The binder covers a surface of prefoldin subunit alpha, from a Nitrosopumilales archaeon, made up of a helical face rich in acidic side chains and a neighboring strand and loop. The binder is a nanobody, numbered sequentially along its chain. All structures here are modeled rather than measured, so every effect on binding is a prediction.

Target sequence: MAEYMKEQLQQLEEQKVRAKETLEDIEKTISEIKLSTGYKIHVMLERNGLNGIQKIQPKHDGTHVVFKGNELNSEMLERFRRFKLERLYTESGSLVAVFE

Starting nanobody: DVQLVESGGGLVHPGGSLRLSCAASGRTFSVKIMGWFRQAPGKDREFVAAINLSGGSTYYADSVQGRFTISRDNDKNSVYLQMNSLKPEDTAVYYCAARRAKMFDRNEFVYFYWGRGTQVTVSS

At the outset, CDR3 lies along the helix. Its K102 and R100 form salt bridges with target E21 and E32, R99 hydrogen bonds to target T29, and M103, V110 and F112 rest against the same face. CDR3 residue F109 and framework residues R45, W114 and R116 cover target Q57 through H60. Each design is made from, and compared with, the best sequence so far, called the template.

As far as predicted binding goes, K102->G with E108->I is strongly detrimental. K102 pairs with target E21, and its backbone hydrogen bonds to D25, whereas E108 only grazes target Q57 and P58. The variant cannot be placed reliably on the target. Glycine removes the charge and loosens the backbone, a plausible cause, although the two replacements are not tested separately.

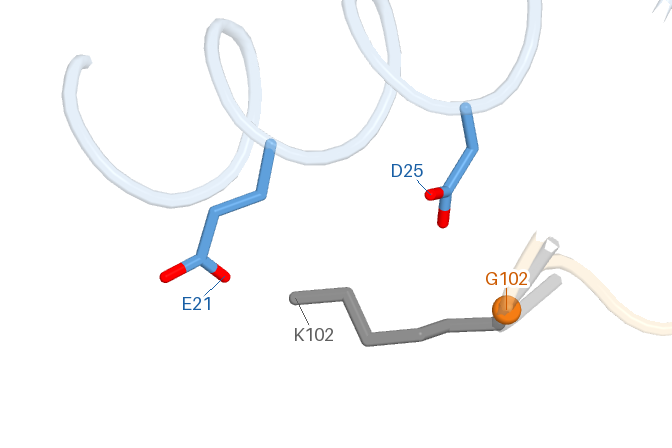
K102->G beside target E21 and D25, with the old side chain in gray, the new one in orange and target residues in blue. These views use one predicted model apiece and draw its polar contacts as dashes; the description keeps to bonds found in a majority of the models.

The combination of R100->K, A101->G and V110->S is expected to weaken the complex. In the template, R100 bridges to target E32, A101 brushes the helix and V110 leans on target T29. Lysine keeps the charge but lacks arginine's forked hydrogen-bonding group, and the other replacements trim nonpolar surface. No dependable binding mode emerges to distinguish these effects.

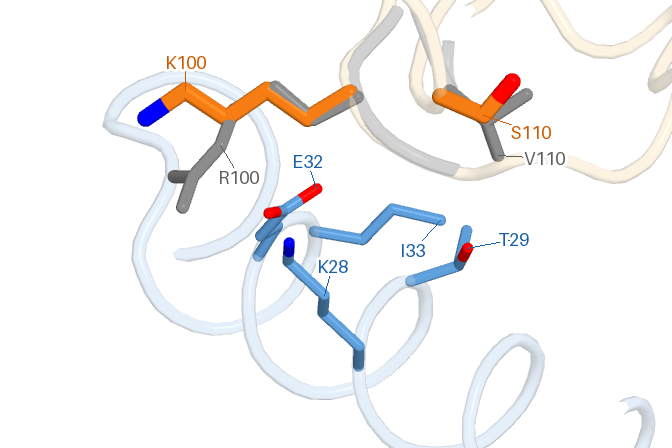
R100->K and V110->S near target K28, T29, E32 and I33.

The design carrying R99->Y, K102->F and Y111->R looks like a much worse binder in the model. Aromatic rings replace the side chains that bond to target T29 and E21, while Y111 has only a glancing contact with target P58 to lose. The new position is uncertain, but removing two positive charges beside an acidic helix is probably costly.

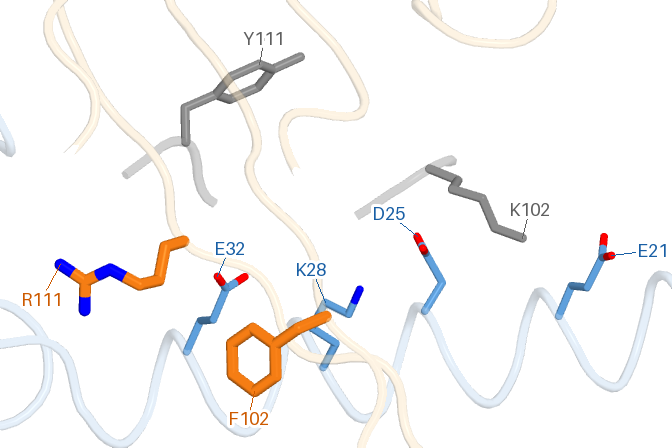
K102->F and Y111->R laid onto the template's pose, with target E21, D25, K28 and E32.

In the calculations, R100->T with Y111->H appears to compromise binding severely. Threonine is short and uncharged, so it cannot reproduce the salt bridge to target E32. Histidine offers a smaller, more polar ring at 111. Either may contribute, and the complex is too poorly defined to tell.

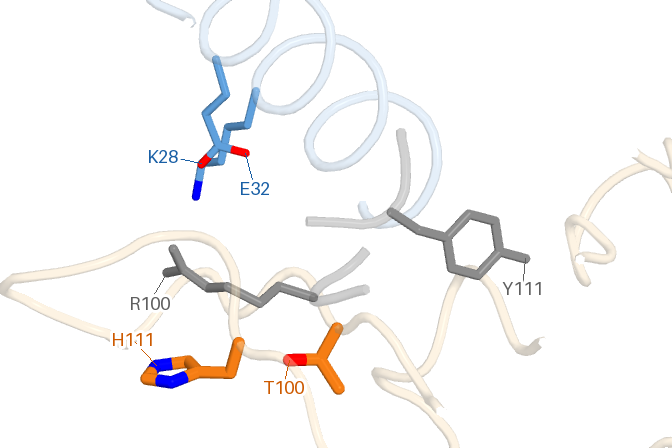
R100->T and Y111->H near target K28 and E32.

Pairing F109->Y with Y111->K seems to hurt predicted binding badly. F109 rests on target P58, which Y111 scarcely reaches. Such modest contacts do not explain why the variant finds no settled position. Y111 may help shape the loop, a role lysine would fill poorly.

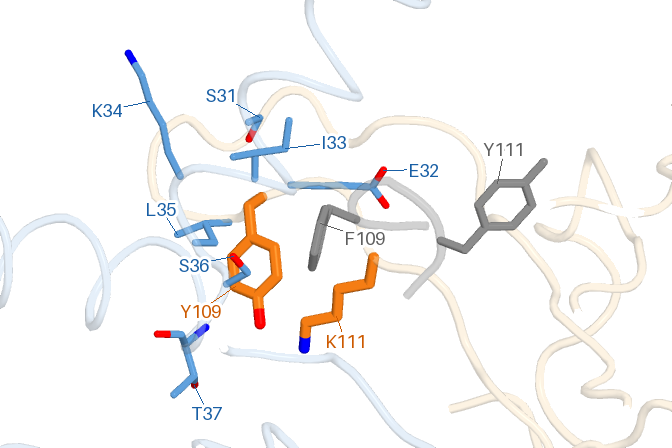
F109->Y and Y111->K laid onto the template's pose, beside target S31 through T37.

For modeled binding, the set R99->N, R100->Q and V110->N is highly detrimental. Amides can hydrogen bond, but they supply neither the charge of the arginines near target T29 and E32 nor valine's nonpolar contact with T29. The model offers no trustworthy arrangement, consistent with this helix needing more than polarity.

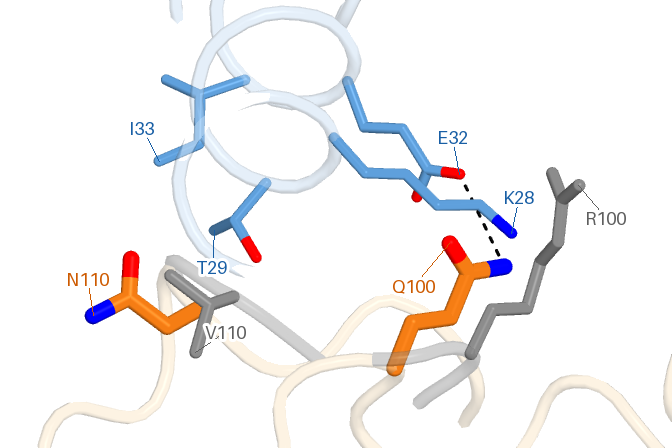
R100->Q and V110->N near target K28, T29, E32 and I33.

Together, R99->V, A101->G and K102->Y are expected to weaken the complex greatly. Valine's side chain cannot hydrogen bond to target T29, tyrosine cannot form a salt bridge with target E21, and glycine adds flexibility between them. The placement is again unresolved, as in the earlier design that removed both charges.

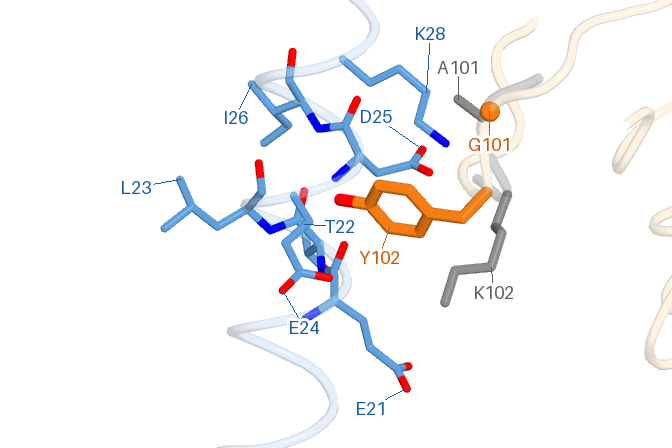
K102->Y and A101->G laid onto the template's pose, with target E21 through I26 and K28.

The E108->D, F109->Y design is predicted to bind neither better nor worse than the template, which is retained. Aspartate keeps the charge and the faint contact with target Q57 and P58. The ring at 109 trades target P58 for I33, another nonpolar partner. Since tyrosine is tolerated here, Y111->K becomes the likelier culprit in the earlier pairing.

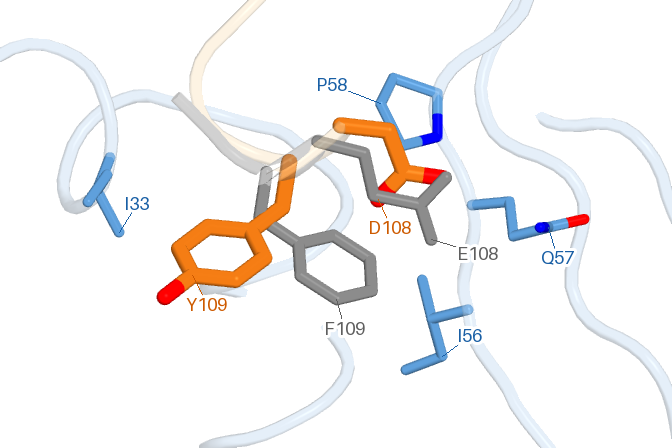
F109->Y and E108->D with target I33, I56, Q57 and P58.

According to the model, R100->H with A101->H appears to compromise binding. Histidine is mostly uncharged at neutral pH and is a poor substitute for arginine opposite target E32. At 101, a ring may crowd the helix around target D25, K28 and T29. Both explanations remain tentative because the variant's position is unclear.

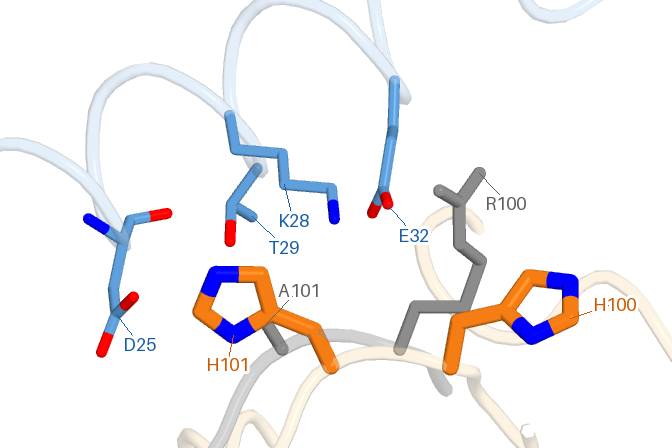
A101->H and R100->H near target D25, K28, T29 and E32.

Combining R100->D, K102->N and M103->I seems very harmful to predicted binding. The replacements remove the partners of target E32 and E21 and put an acid near E32. They also exchange the flexible methionine lying against target D25 for a branched side chain. No convincing complex forms, and charge repulsion is a reasonable suspect.

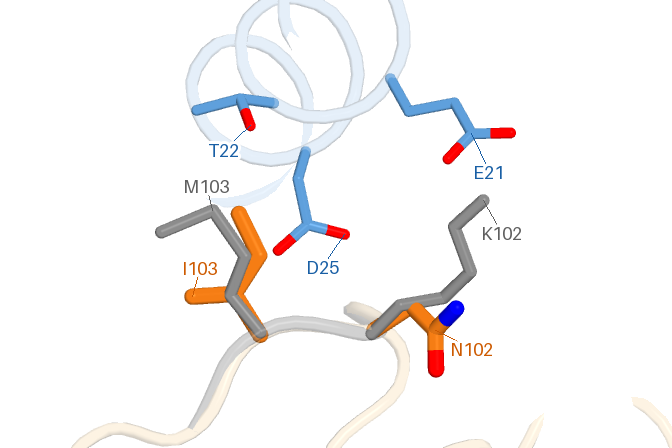
M103->I and K102->N laid onto the template's pose, with target E21, T22 and D25.

In terms of computed binding, K102->D with Y111->E is markedly detrimental. An acid replaces the lysine paired with target E21, and another replaces the ring that skims target P58. The model cannot settle on a placement, as might be expected when negative charge is brought toward an acidic surface.

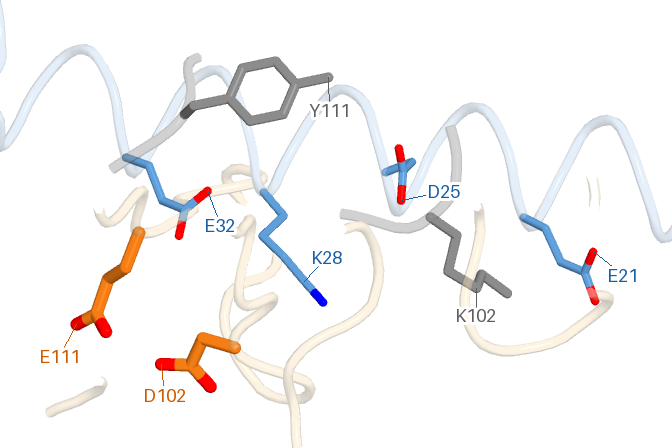
K102->D and Y111->E laid onto the template's pose, with target E21, D25, K28 and E32.

The trio A101->N, F109->T and F112->H is expected to weaken the complex sharply. F109 covers target P58, and F112 lies across target E32, I33 and S36. Smaller, more polar residues probably sacrifice this packing, while asparagine adds bulk close to the helix. The resulting geometry is too uncertain to apportion blame.

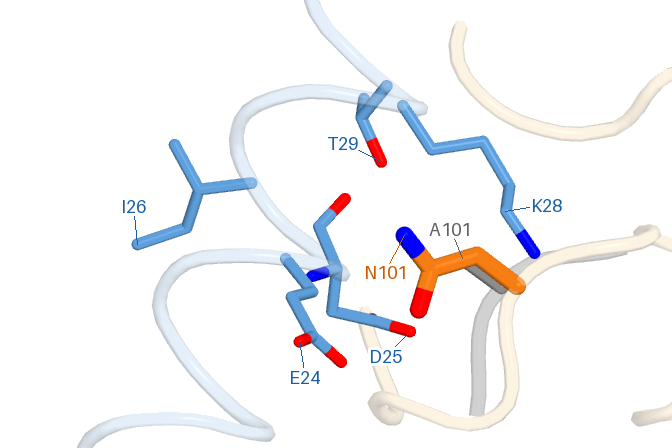
A101->N laid onto the template's pose, with target E24, D25, I26, K28 and T29.

The design with F29->S, K102->R and D105->T looks like a better binder in the model and becomes the template. K102 pairs with target E21, but R102 instead lies against D25 and forms a salt bridge there. Neither binder position 29, in CDR1, nor 105 makes a steady target contact before or after, though losing an acid may suit this surface.

The interface also rearranges. R99 takes over the bridge to target E32 from R100, framework Q39 hydrogen bonds to target Q57, and A101 settles against target K28. M103 loses its backbone bond to target D25, and V110 leaves target T29. Arginine at 102 is an attractive explanation, but the gain belongs to the three replacements together.

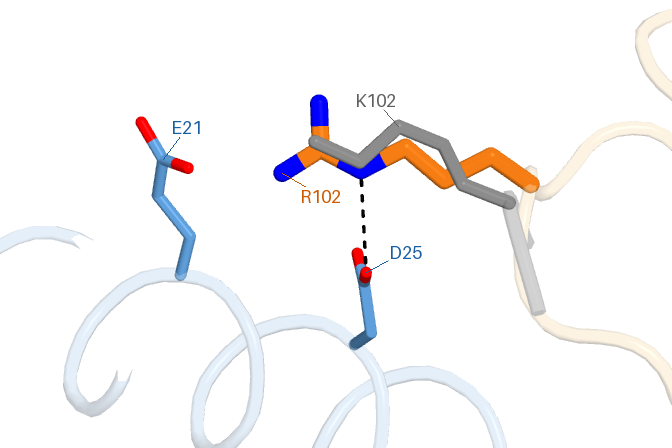
K102->R with target E21 and D25.

On this template, M103->Y with E108->L appears to compromise modeled binding severely. Both new side chains keep their predecessors' partners: target D25 and I26 for 103, and P58 for 108. Elsewhere, Q39 and R45 lose contacts with target Q57, and V110 leaves target E32. R100 regains its bridge to E32 but approaches target K28, while R45 approaches target K59. The replacements may shift the binder enough to make these like charges repel.

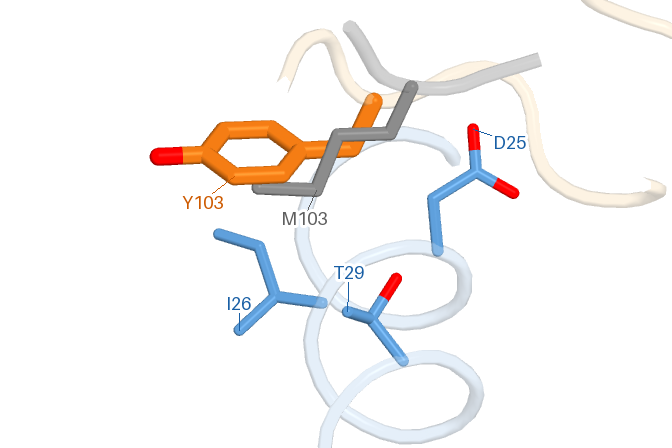
M103->Y beside target D25, I26 and T29.

The pair A101->G and V110->S seems to help predicted binding, and both replacements pass into the template. Position 101 gives up its contact with target K28 and now just brushes E32. Valine at 110 touches target E32 and I33, whereas serine touches only I33. Fewer contacts do not explain a gain, but smaller residues may let the loop sit more comfortably. The same pair fared worse alongside R100->K, so either that replacement or the earlier template probably made the difference.

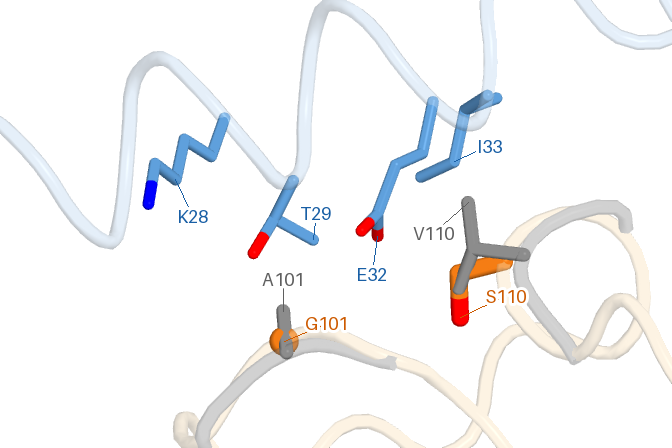
V110->S and A101->G with target K28, T29, E32 and I33.

As for predicted binding, R99->D, R102->K and E108->D are strongly detrimental together. R99 bonds to target T29 and E32, R102 pairs with target D25, and E108 rests on target P58. The variant has no well-defined position. Lysine at 102 and aspartate at 108 each occur in earlier, well-defined complexes, so suspicion falls on the charge reversal opposite E32.

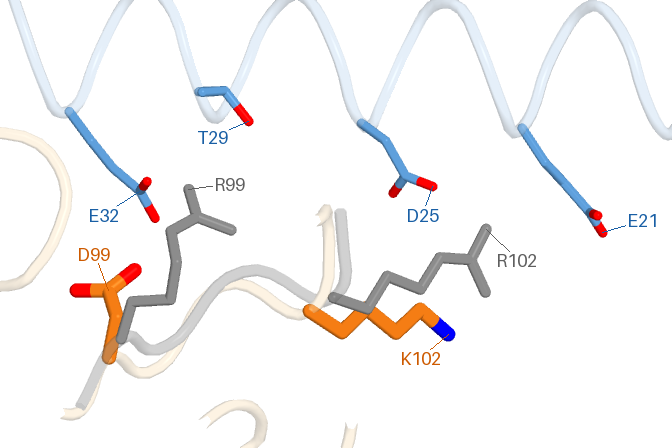
R99->D and R102->K laid onto the template's pose, with target E21, D25, T29 and E32.

Making R99->Q, G101->R and R102->I is expected to weaken the complex considerably. Q99 holds no steady target contact. R101 stretches along the helix and supplies the bridge to target E32, but comes close to the positive K28. I102 still touches target D25, and the backbones of 102 and 103 bond to it, yet that salt bridge and the packing of M103 against D25 are gone. A relocated arginine apparently cannot make up for these losses.

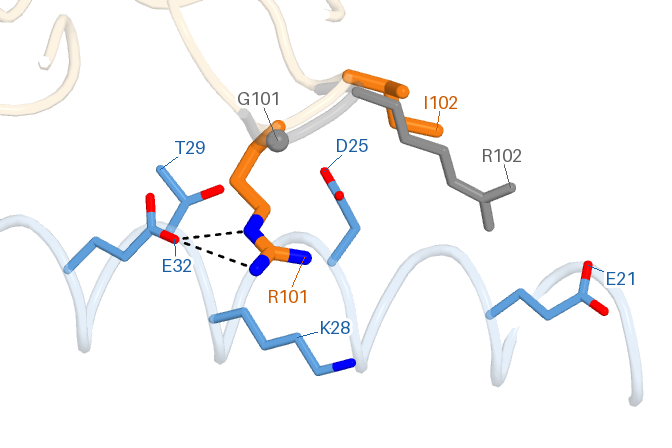
G101->R and R102->I with target E21, D25, K28, T29 and E32.

The R100->L, N107->G design looks like a far poorer binder in the calculations. Position 100 only grazes target E32 with either side chain, while glycine loses the contact of N107 with target I33. R99 switches its salt bridge from target E32 to D25, and R102 trades its bridge and packing at D25 for a backbone bond. These replacements may therefore act by disturbing how the loop presents its arginines.

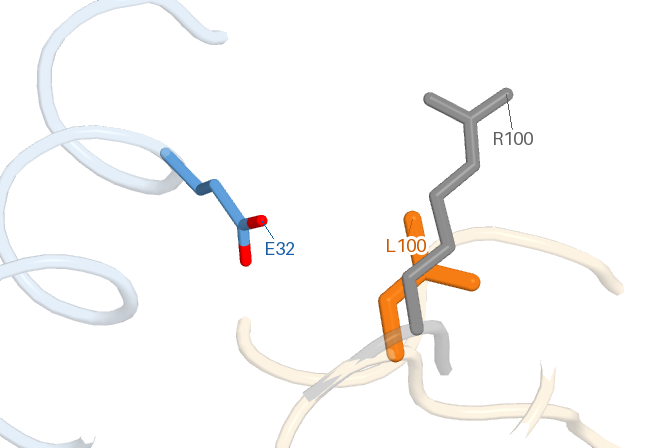
R100->L beside target E32.

In the model, binder I33->N with S110->L appears to compromise binding heavily. Binder position 33, in CDR1, has no steady target contact either way. Leucine at 110 touches target E32 as well as I33, but N107 loses its contact with target I33. The larger side chain may displace its neighbor, or the CDR1 replacement may alter the loop's support.

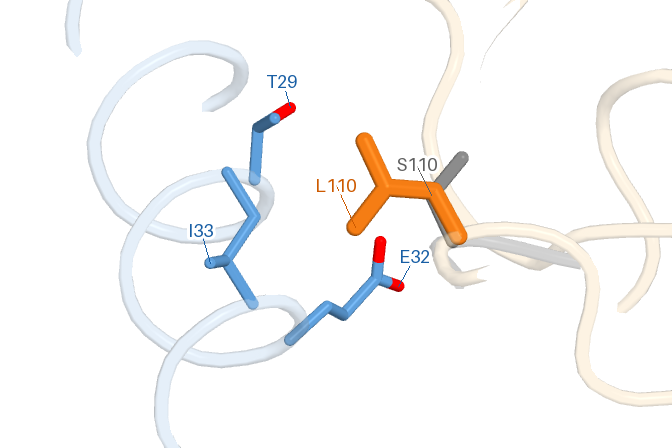
S110->L with target T29, E32 and I33.

The best design overall carries F29->S, A101->G, K102->R, D105->T and V110->S. It is predicted to bind far better than the starting nanobody, with moderate confidence in the modeled interface.

Final nanobody: DVQLVESGGGLVHPGGSLRLSCAASGRTSSVKIMGWFRQAPGKDREFVAAINLSGGSTYYADSVQGRFTISRDNDKNSVYLQMNSLKPEDTAVYYCAARRGRMFTRNEFSYFYWGRGTQVTVSS

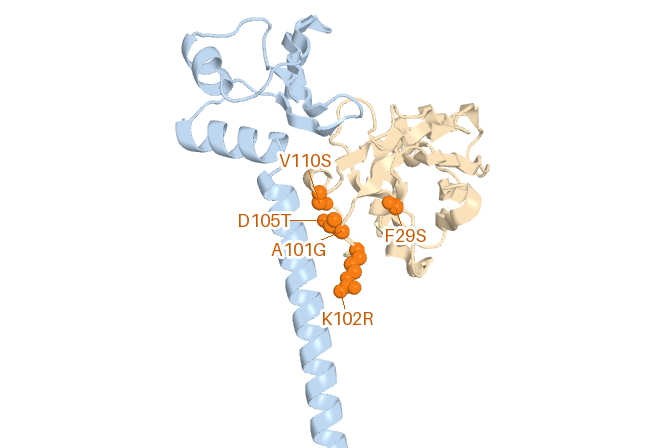
The final complex, with the target in pale blue, the binder in pale orange and the side chains that differ from the start as orange spheres.

The predictions favor a binder that meets the acidic helix with well-placed arginines: R99 for target T29 and E32, and R102 for target D25. Around them, M103 covers target D25 and I26, T105 touches T29, and N107 and S110 share target I33. Small residues at 101 and 110 are favored as a pair. An aromatic ring suits 109, where phenylalanine lies against target G38, H42, I56 and P58. The strand and loop from target Q57 to H60 are held by E108 and by framework Q39, R45, W114 and R116.

The predictions argue against added acids facing the helix, loss of positive charge at 99 or 102, bulky side chains at 101, 103 or 110, and basic groups pressed toward target K28 or K59. They also favor keeping R100 and Y111, since every design that replaces either fares worse. These preferences all come from combined replacements, so the evidence for any one position is indirect.